# Substitutions in a minibinder against an ArsR family regulator

The target is an ArsR family transcriptional regulator from Verrucomicrobiota.

Target sequence: MYAVPSSGNATPAFLFKTLADPTRLRLLNLLASGETCVCELTDTLRVVQPKVSRHLAHLKRAGLVETRREGRWMHYRWAQHGDPLVRHVLAGLREWMARDHRMNGERRRRDQVCCRTGRRRTKGISNK

Starting binder sequence: SFAAYNYDNDRDLDELAEEIARRHGGSPRDAFWEMYEALLDAGISERDAERAHDYWYERYVAQ

Here is the predicted structure of the unmutated complex.
């Protein structure tokens, strides 16, 4: 349950402000095919981990992604619960990402990295 | 409160990390994934929260 009172949380304005960031769109693209470990995201984007983690925190606060802790590691996926507006926006983004050449290329590149924490990918190409 | 800390002072940031970790029942290393979000939820500016988060990464995670 959310314990933080925030009038801006989950509103349409907050949602679209969160989405108006190229790196956060790239992160959503990399999460589109399933749950992904933070290490794979950092290796694919070539962005230092604290920056990736902060972008993911913004996405989580907007209701766009969900987290799962496994030991000391965090995994992220597109939100599967919550606000219907968010789910409709994510569905539209998936359709756009499927057509975009750069987004397709980045997902292909992600499929070629290996999780350095020993975590195997549950979707996409394994043992990279 | 988290607003009382000096975000340009490393000793203050270490004390802040311990306070956030205490609320999570563990060490600063264990709580790292929640620290940035906790500052934002408390109304700390993105500038200060990013400064703290970069410091904590180097201090507790990158080792």
């Amino acid at each position: 349950m959310y314990a933080v009172p925030s009038s801006g949380n989950a509103t349409p304005a907050f949602l679209f402000k969160t989405l108006a960031d190229p790196t956060r769109l790239r992160l959503l693209n990399l999460l589109a095919s399933g749950e992904t470990c933070v290490c794979e995201l950092t290796d694919t984007l070539r962005v230092v981990q604290p920056k990736v983690s902060r972008h993911l925190a913004h996405l989580k606060r907007a209701g766009l992604v969900e987290t799962r802790r496994e030991g000391r590691w965090m995994h992220y996926r597109w939100a599967q619960h919550g606000d219907p507006l968010v789910r409709h926006v994510l569905a539209g983004l998936r359709e756009w990402m499927a057509r975009d050449h750069r987004m397709n290329g980045e997902r292909r590149r992600r499929d070629q990295v290996c999780c350095r924490t020993g975590r195997r990918r549950t979707k996409g190409i394994s043992n990279k | 409160s988290f607003a009382a800390y000096n975000y340009d002072n490393d000793r203050d940031l270490d004390e802040l990390a311990e306070e956030i970790a205490r609320r999570h029942g563990g060490s600063p290393r264990d709580a790292f994934w929640e620290m940035y979000e906790a500052l934002l939820d408390a109304g700390i500016s993105e500038r200060d929260a990013e400064r703290a988060h970069d410091y904590w990464y180097e201090r507790y995670v990158a080792q």

Every structure and binding outcome here is predicted by computation rather than measured.

## 1. Gly26Arg

With Gly26Arg, computed binding goes up relative to the starting design. Gly26, in a binder loop, has no stable contact with the target, whereas arginine reaches target Arg69 and lies against it. Both are positively charged, but arginines can stack their flat ends, so the added packing may outweigh the repulsion. This candidate becomes the baseline.

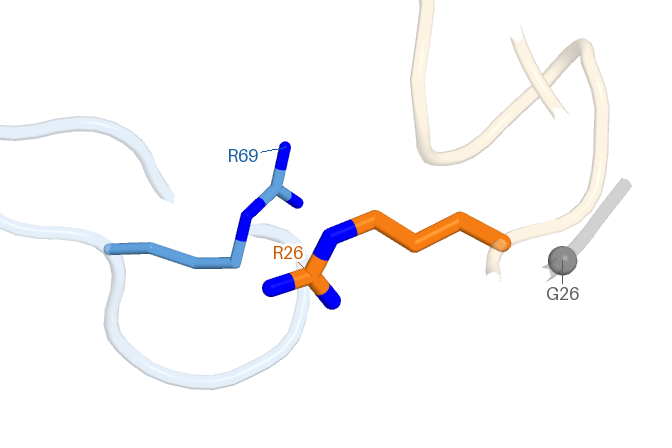
Gly26Arg beside target Arg69, with the old residue in gray, the new side chain in orange and the target residue in blue. Each close-up shows one of several predicted models, with close polar atoms joined by dashes; some don't hold up in repeat predictions, and the text doesn't count them.

## 2. Ala31Trp + His53Phe

Ala31Trp + His53Phe brings a large predicted loss. In the baseline, Ala31 on binder helix 2 only grazes target Arg69, while His53 on helix 3 rests against target Pro50 and Arg54 and hydrogen-bonds to the latter. The candidate has no reliable bound structure. Phenylalanine cannot supply that hydrogen bond and tryptophan needs far more room than alanine, so either could be responsible. Neither is kept.

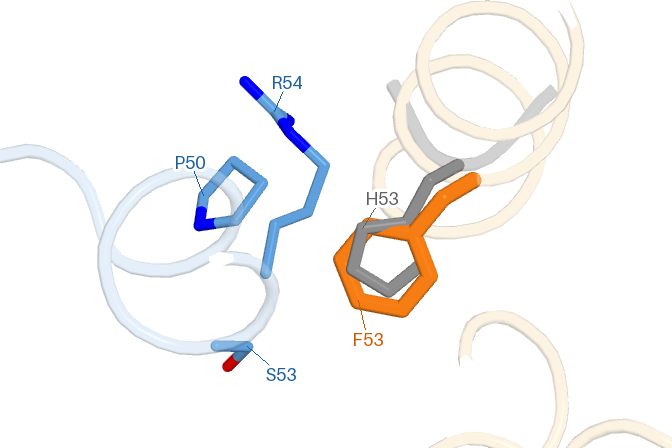
His53Phe with target Pro50, Ser53 and Arg54.

## 3. Tyr36Phe + Trp56Phe

The candidate carrying Tyr36Phe + Trp56Phe is predicted to bind more tightly. On binder helix 2, Phe36 retains the tyrosine's packing against target Arg54, Ala57 and His58 but gives up its hydrogen bond to His58. Binder Glu46 switches from packing against that histidine to hydrogen-bonding with it, which may make the hydroxyl dispensable. Position 56, on helix 3, has no lasting target contact before or after, although an indirect contribution remains possible. Both substitutions enter the baseline.

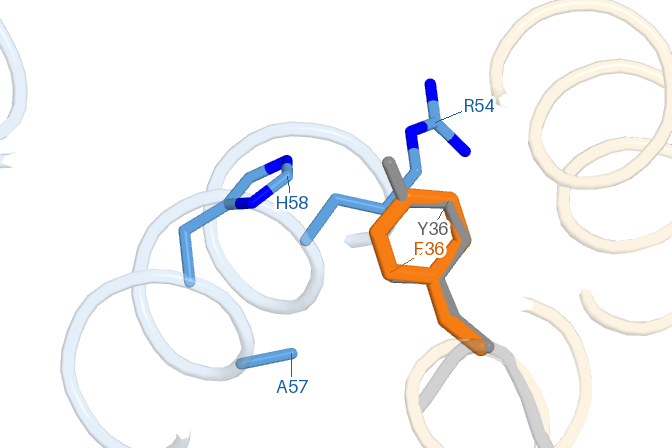
Tyr36Phe with target Arg54, Ala57 and His58.

## 4. Arg26Glu + Phe36Trp

Arg26Glu + Phe36Trp is strongly disfavored by the calculation. No dependable complex emerges, so the new contacts are unknown. Glutamate would seem to complement target Arg69, but it may not reproduce the packing of binder Arg26. Tryptophan may also be too bulky for the site that Phe36 occupies against target Arg54, Ala57 and His58. The baseline stands.

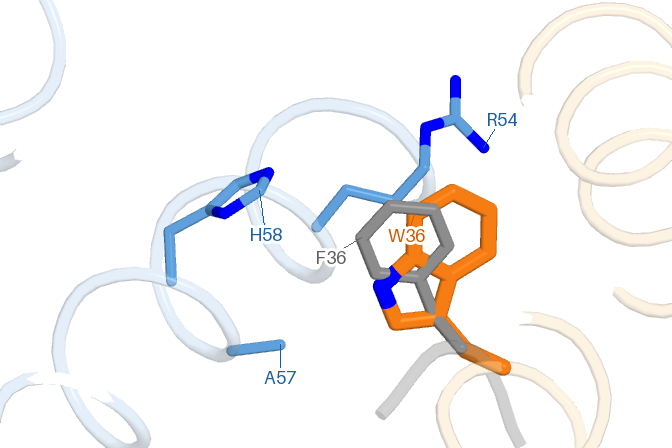
Phe36Trp alongside target Arg54, Ala57 and His58.

## 5. Tyr57Val

Tyr57Val sends computed binding sharply down. Tyr57, on binder helix 3, lies against target Gln49 and Pro50, and with valine there the binder cannot be placed with confidence. Aromatic rings pack well against proline. A short, branched side chain probably cannot span the same gap, and it is also less suited to a helix. Tyr57 stays.

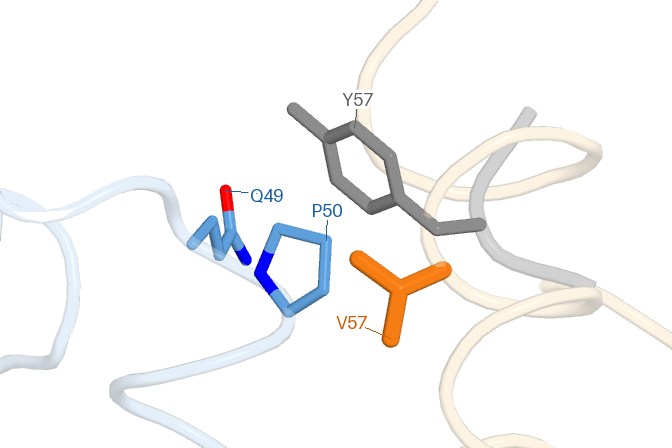
Tyr57Val with target Gln49 and Pro50.

## 6. Arg26Leu + Asp30Tyr

For Arg26Leu + Asp30Tyr, the predicted loss is large. Leu26 only brushes target Arg69, where the arginine packed. On binder helix 2, Tyr30 preserves a backbone hydrogen bond with Arg69 but replaces the aspartate's salt bridge to target Arg72 with packing. Hydrogen bonds also disappear between binder Trp33 and the target Arg72 backbone, and between binder His53 and target Arg54. These losses plausibly add up, though neither substitution can be singled out. Both are dropped.

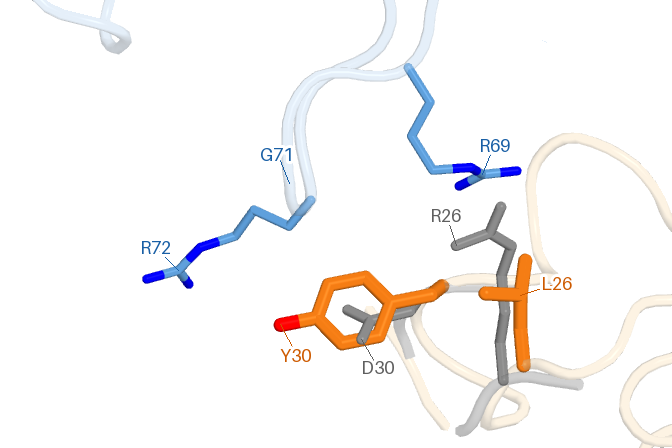
Arg26Leu + Asp30Tyr with target Arg69, Gly71 and Arg72.

## 7. Trp33Asp

Trp33Asp yields a predicted gain. The tryptophan, on binder helix 2, covers target Val38, Gln49 and Met74 and hydrogen-bonds to the backbone of target Arg72. Aspartate trades these contacts for a hydrogen bond to target Ser53, and binder Glu34 now settles against Met74. A small acidic residue may let the helix sit more comfortably on this arginine-rich surface, a reminder that extensive contact need not mean a good fit. Asp33 joins the baseline.

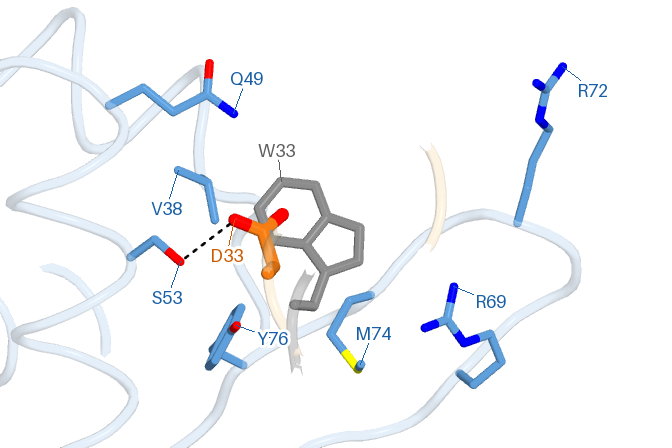
Trp33Asp among target Val38, Gln49, Ser53, Arg69, Arg72, Met74 and Tyr76.

## 8. Asp54Lys

With Asp54Lys, the binder is predicted to bind much more weakly. Asp54, on binder helix 3, forms a salt bridge with target Arg54. Lysine still touches that arginine but puts a positive charge beside it. Binder Glu50 picks up a salt bridge to the same arginine, apparently too little to offset the reversal. Unlike Gly26Arg, this substitution sacrifices an existing attraction as it brings like charges together. The baseline keeps Asp54.

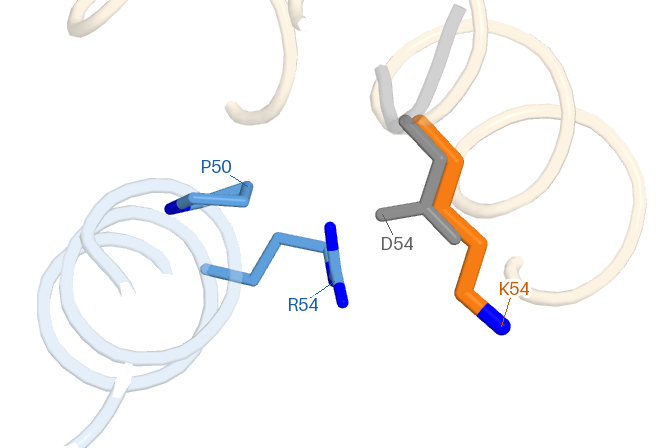
Asp54Lys with target Pro50 and Arg54.

## 9. Asp30Glu + Leu40Phe

Asp30Glu + Leu40Phe takes computed binding down steeply. Both positions lie on binder helix 2. Asp30 only skims target Arg69 and Arg72 in the current baseline, while Glu30 makes a backbone hydrogen bond with Arg69. Phe40 keeps the leucine's contact with target Arg61 and adds target His58, but binder Glu37 no longer packs against Arg61. Crowding by the ring is possible, yet the contacts do not account for so large a drop. Neither substitution carries forward.

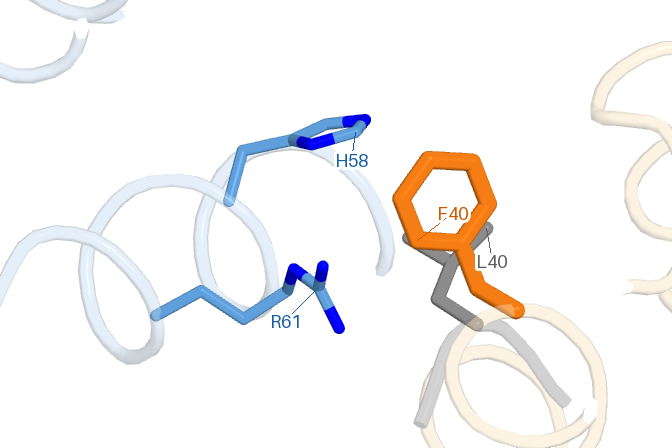
Leu40Phe with target His58 and Arg61.

## 10. Phe32Leu + Asp33Asn

Phe32Leu + Asp33Asn is heavily disfavored by the calculation. In the baseline, these neighbors on binder helix 2 pack against target Pro50 and hydrogen-bond to target Ser53, respectively. The candidate finds no convincing bound arrangement. Losing the ring against proline, the negative charge or both could explain this. The baseline is unchanged.

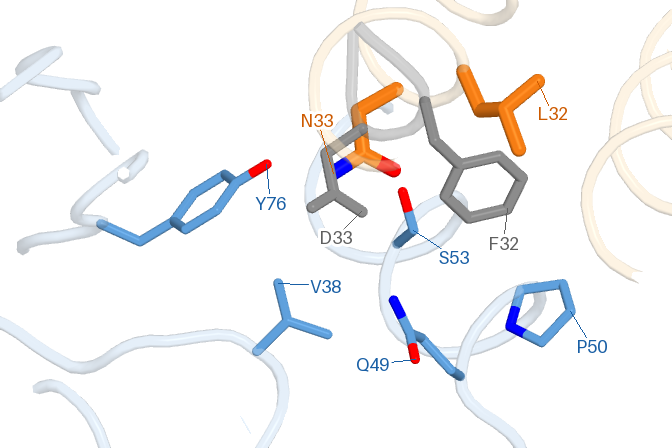
Phe32Leu + Asp33Asn laid onto the baseline's pose, with target Val38, Gln49, Pro50, Ser53 and Tyr76.

## 11. Asp33Asn + Phe36Tyr

With Asp33Asn + Phe36Tyr, computed binding goes down. Binder Asn33 hydrogen-bonds to target Gln49 as well as Ser53 and touches target Met74. Tyr36 keeps the ring's packing and regains its hydrogen bond to target His58, while binder Glu46 reverts from hydrogen-bonding to packing there. The added contacts evidently bring no net benefit. The charge of Asp33 or the bond from Glu46 may be worth more, but the pairing leaves that open. Asp33 and Phe36 remain.

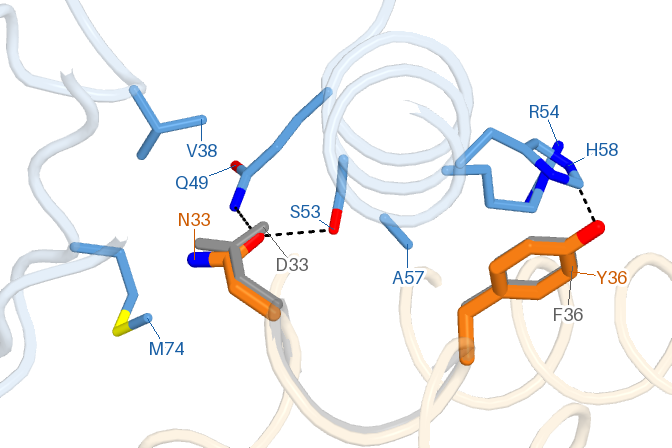
Asp33Asn + Phe36Tyr with target Gln49, Ser53, Arg54, Ala57, His58 and Met74.

## 12. Asp41Gln

Asp41Gln gives a predicted loss. Asp41, on binder helix 2, forms a salt bridge with target Arg61, whereas neutral glutamine makes no persistent target contact. Binder Glu37 also stops packing against Arg61, suggesting that the salt bridge helps position the arginine. A new hydrogen bond from binder Asp33 to target Gln49 does not appear to compensate. Asp41 is retained.

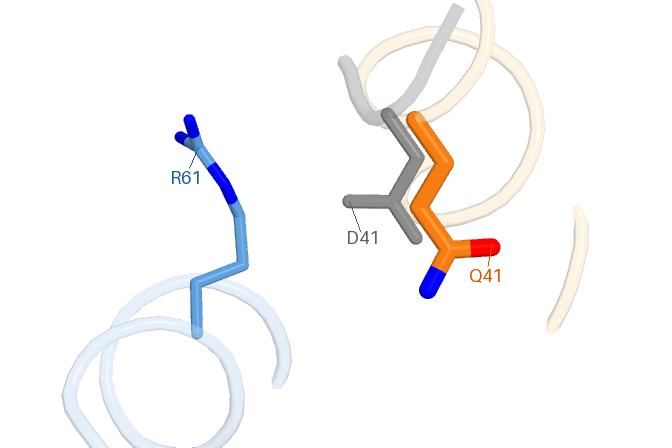
Asp41Gln beside target Arg61.

## 13. Phe36Arg + Glu50Lys

The Phe36Arg + Glu50Lys candidate is predicted to bind far more weakly. In the baseline, both Phe36 and Glu50, on binder helix 3, lean on target Arg54. The new complex is too uncertain to read contacts from. Each substitution would put positive charge near that arginine, making repulsion a likely cause, perhaps compounded by removal of the aromatic ring. Both are discarded.

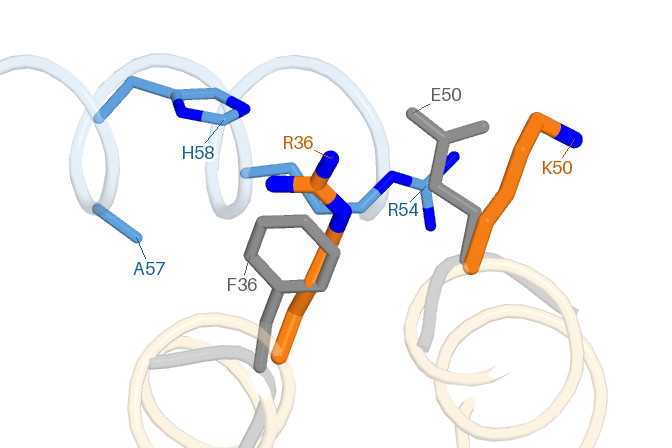
Phe36Arg + Glu50Lys laid onto the baseline's pose, with target Arg54, Ala57 and His58.

## 14. Tyr57Ile

Tyr57Ile produces a large predicted loss. As with valine, the binder has no trustworthy placement on the target. Isoleucine is larger than valine, but it too branches near the backbone and lacks a flat face. Together, these candidates suggest that hydrophobicity alone is insufficient against target Gln49 and Pro50, and that tyrosine's reach or shape matters. The baseline holds.

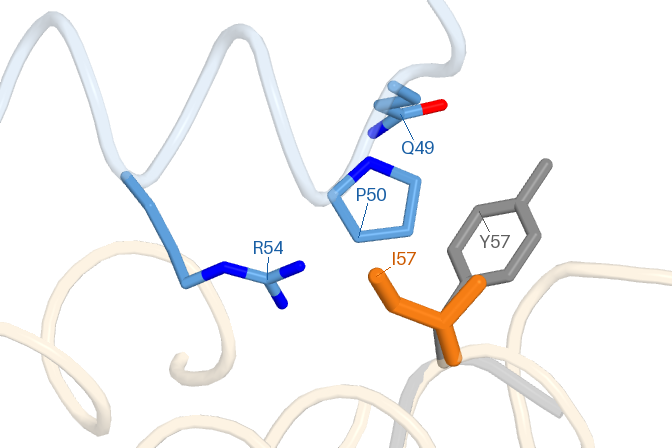
Tyr57Ile with target Gln49, Pro50 and Arg54.

## 15. Phe36Asn

After Phe36Asn, computed binding goes down by a wide margin. Asparagine still meets target Arg54 but loses the ring's contacts with target Ala57 and His58. Binder Glu50 gains a salt bridge to Arg54 without rescuing the result. A small polar side chain probably leaves too much of this target helix uncovered. Phe36 stays in the baseline.

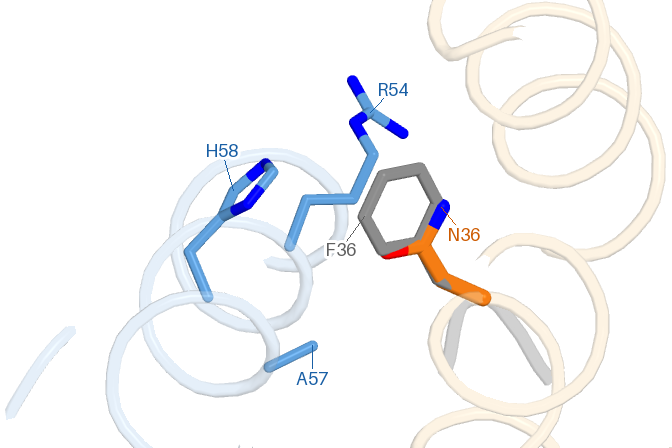
Phe36Asn with target Arg54, Ala57 and His58.

## 16. Phe36Gln

Phe36Gln is strongly disfavored by the calculation. Longer than asparagine, glutamine reaches target Ala57 as well as Arg54, but it still misses His58. Length alone therefore seems a poor replacement for a broad, nonpolar ring. The substitution is not kept.

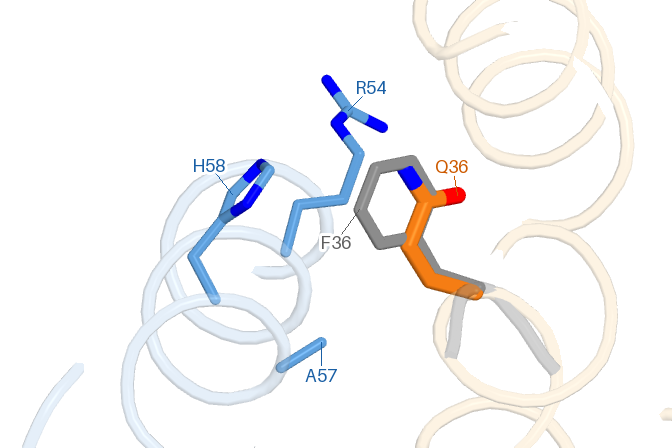
Phe36Gln beside target Arg54, Ala57 and His58.

## The final design and what the predictions favor

The best design is candidate 7, which carries Gly26Arg + Trp33Asp + Tyr36Phe + Trp56Phe. It is predicted to bind far more tightly than the starting design, and its interface is modelled with confidence.

Final binder sequence: SFAAYNYDNDRDLDELAEEIARRHGRSPRDAFDEMFEALLDAGISERDAERAHDYFYERYVAQ

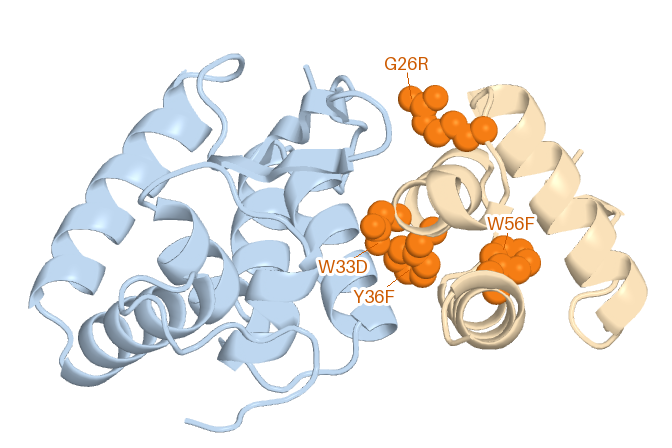
The whole final complex, with the target in pale blue, the binder in pale orange and the side chains that differ from the start as orange spheres.

The predictions favor a binder that meets this positively charged surface with acidic side chains on helices 2 and 3. Binder Glu34, Glu37, Asp41 and Asp54 form salt bridges with target Arg69, Lys60, Arg61 and Arg54, respectively, and single substitutions support the value of Asp41 and Asp54. At binder position 33, aspartate bonded to target Ser53 is preferred to bulky tryptophan. Loop residue Arg26 is the exception on charge, favored over glycine where it can lie against target Arg69.

The predictions also favor aromatic rings along the target helix: binder Phe36 against target Arg54, Ala57 and His58, and binder Tyr57 against target Gln49 and Pro50. Binder Phe32, Leu40 and Glu50 add packing, while Glu46 and His53 supply hydrogen bonds, though none of these is tested alone.

The clearest things to avoid, by the calculation, are lysine at binder position 54, a neutral amide at 41, polar amides at 36 and branched aliphatic residues at 57. Paired substitutions also caution, less firmly, against extra bulk at 31, 36 or 40 and positive charge at 36 or 50.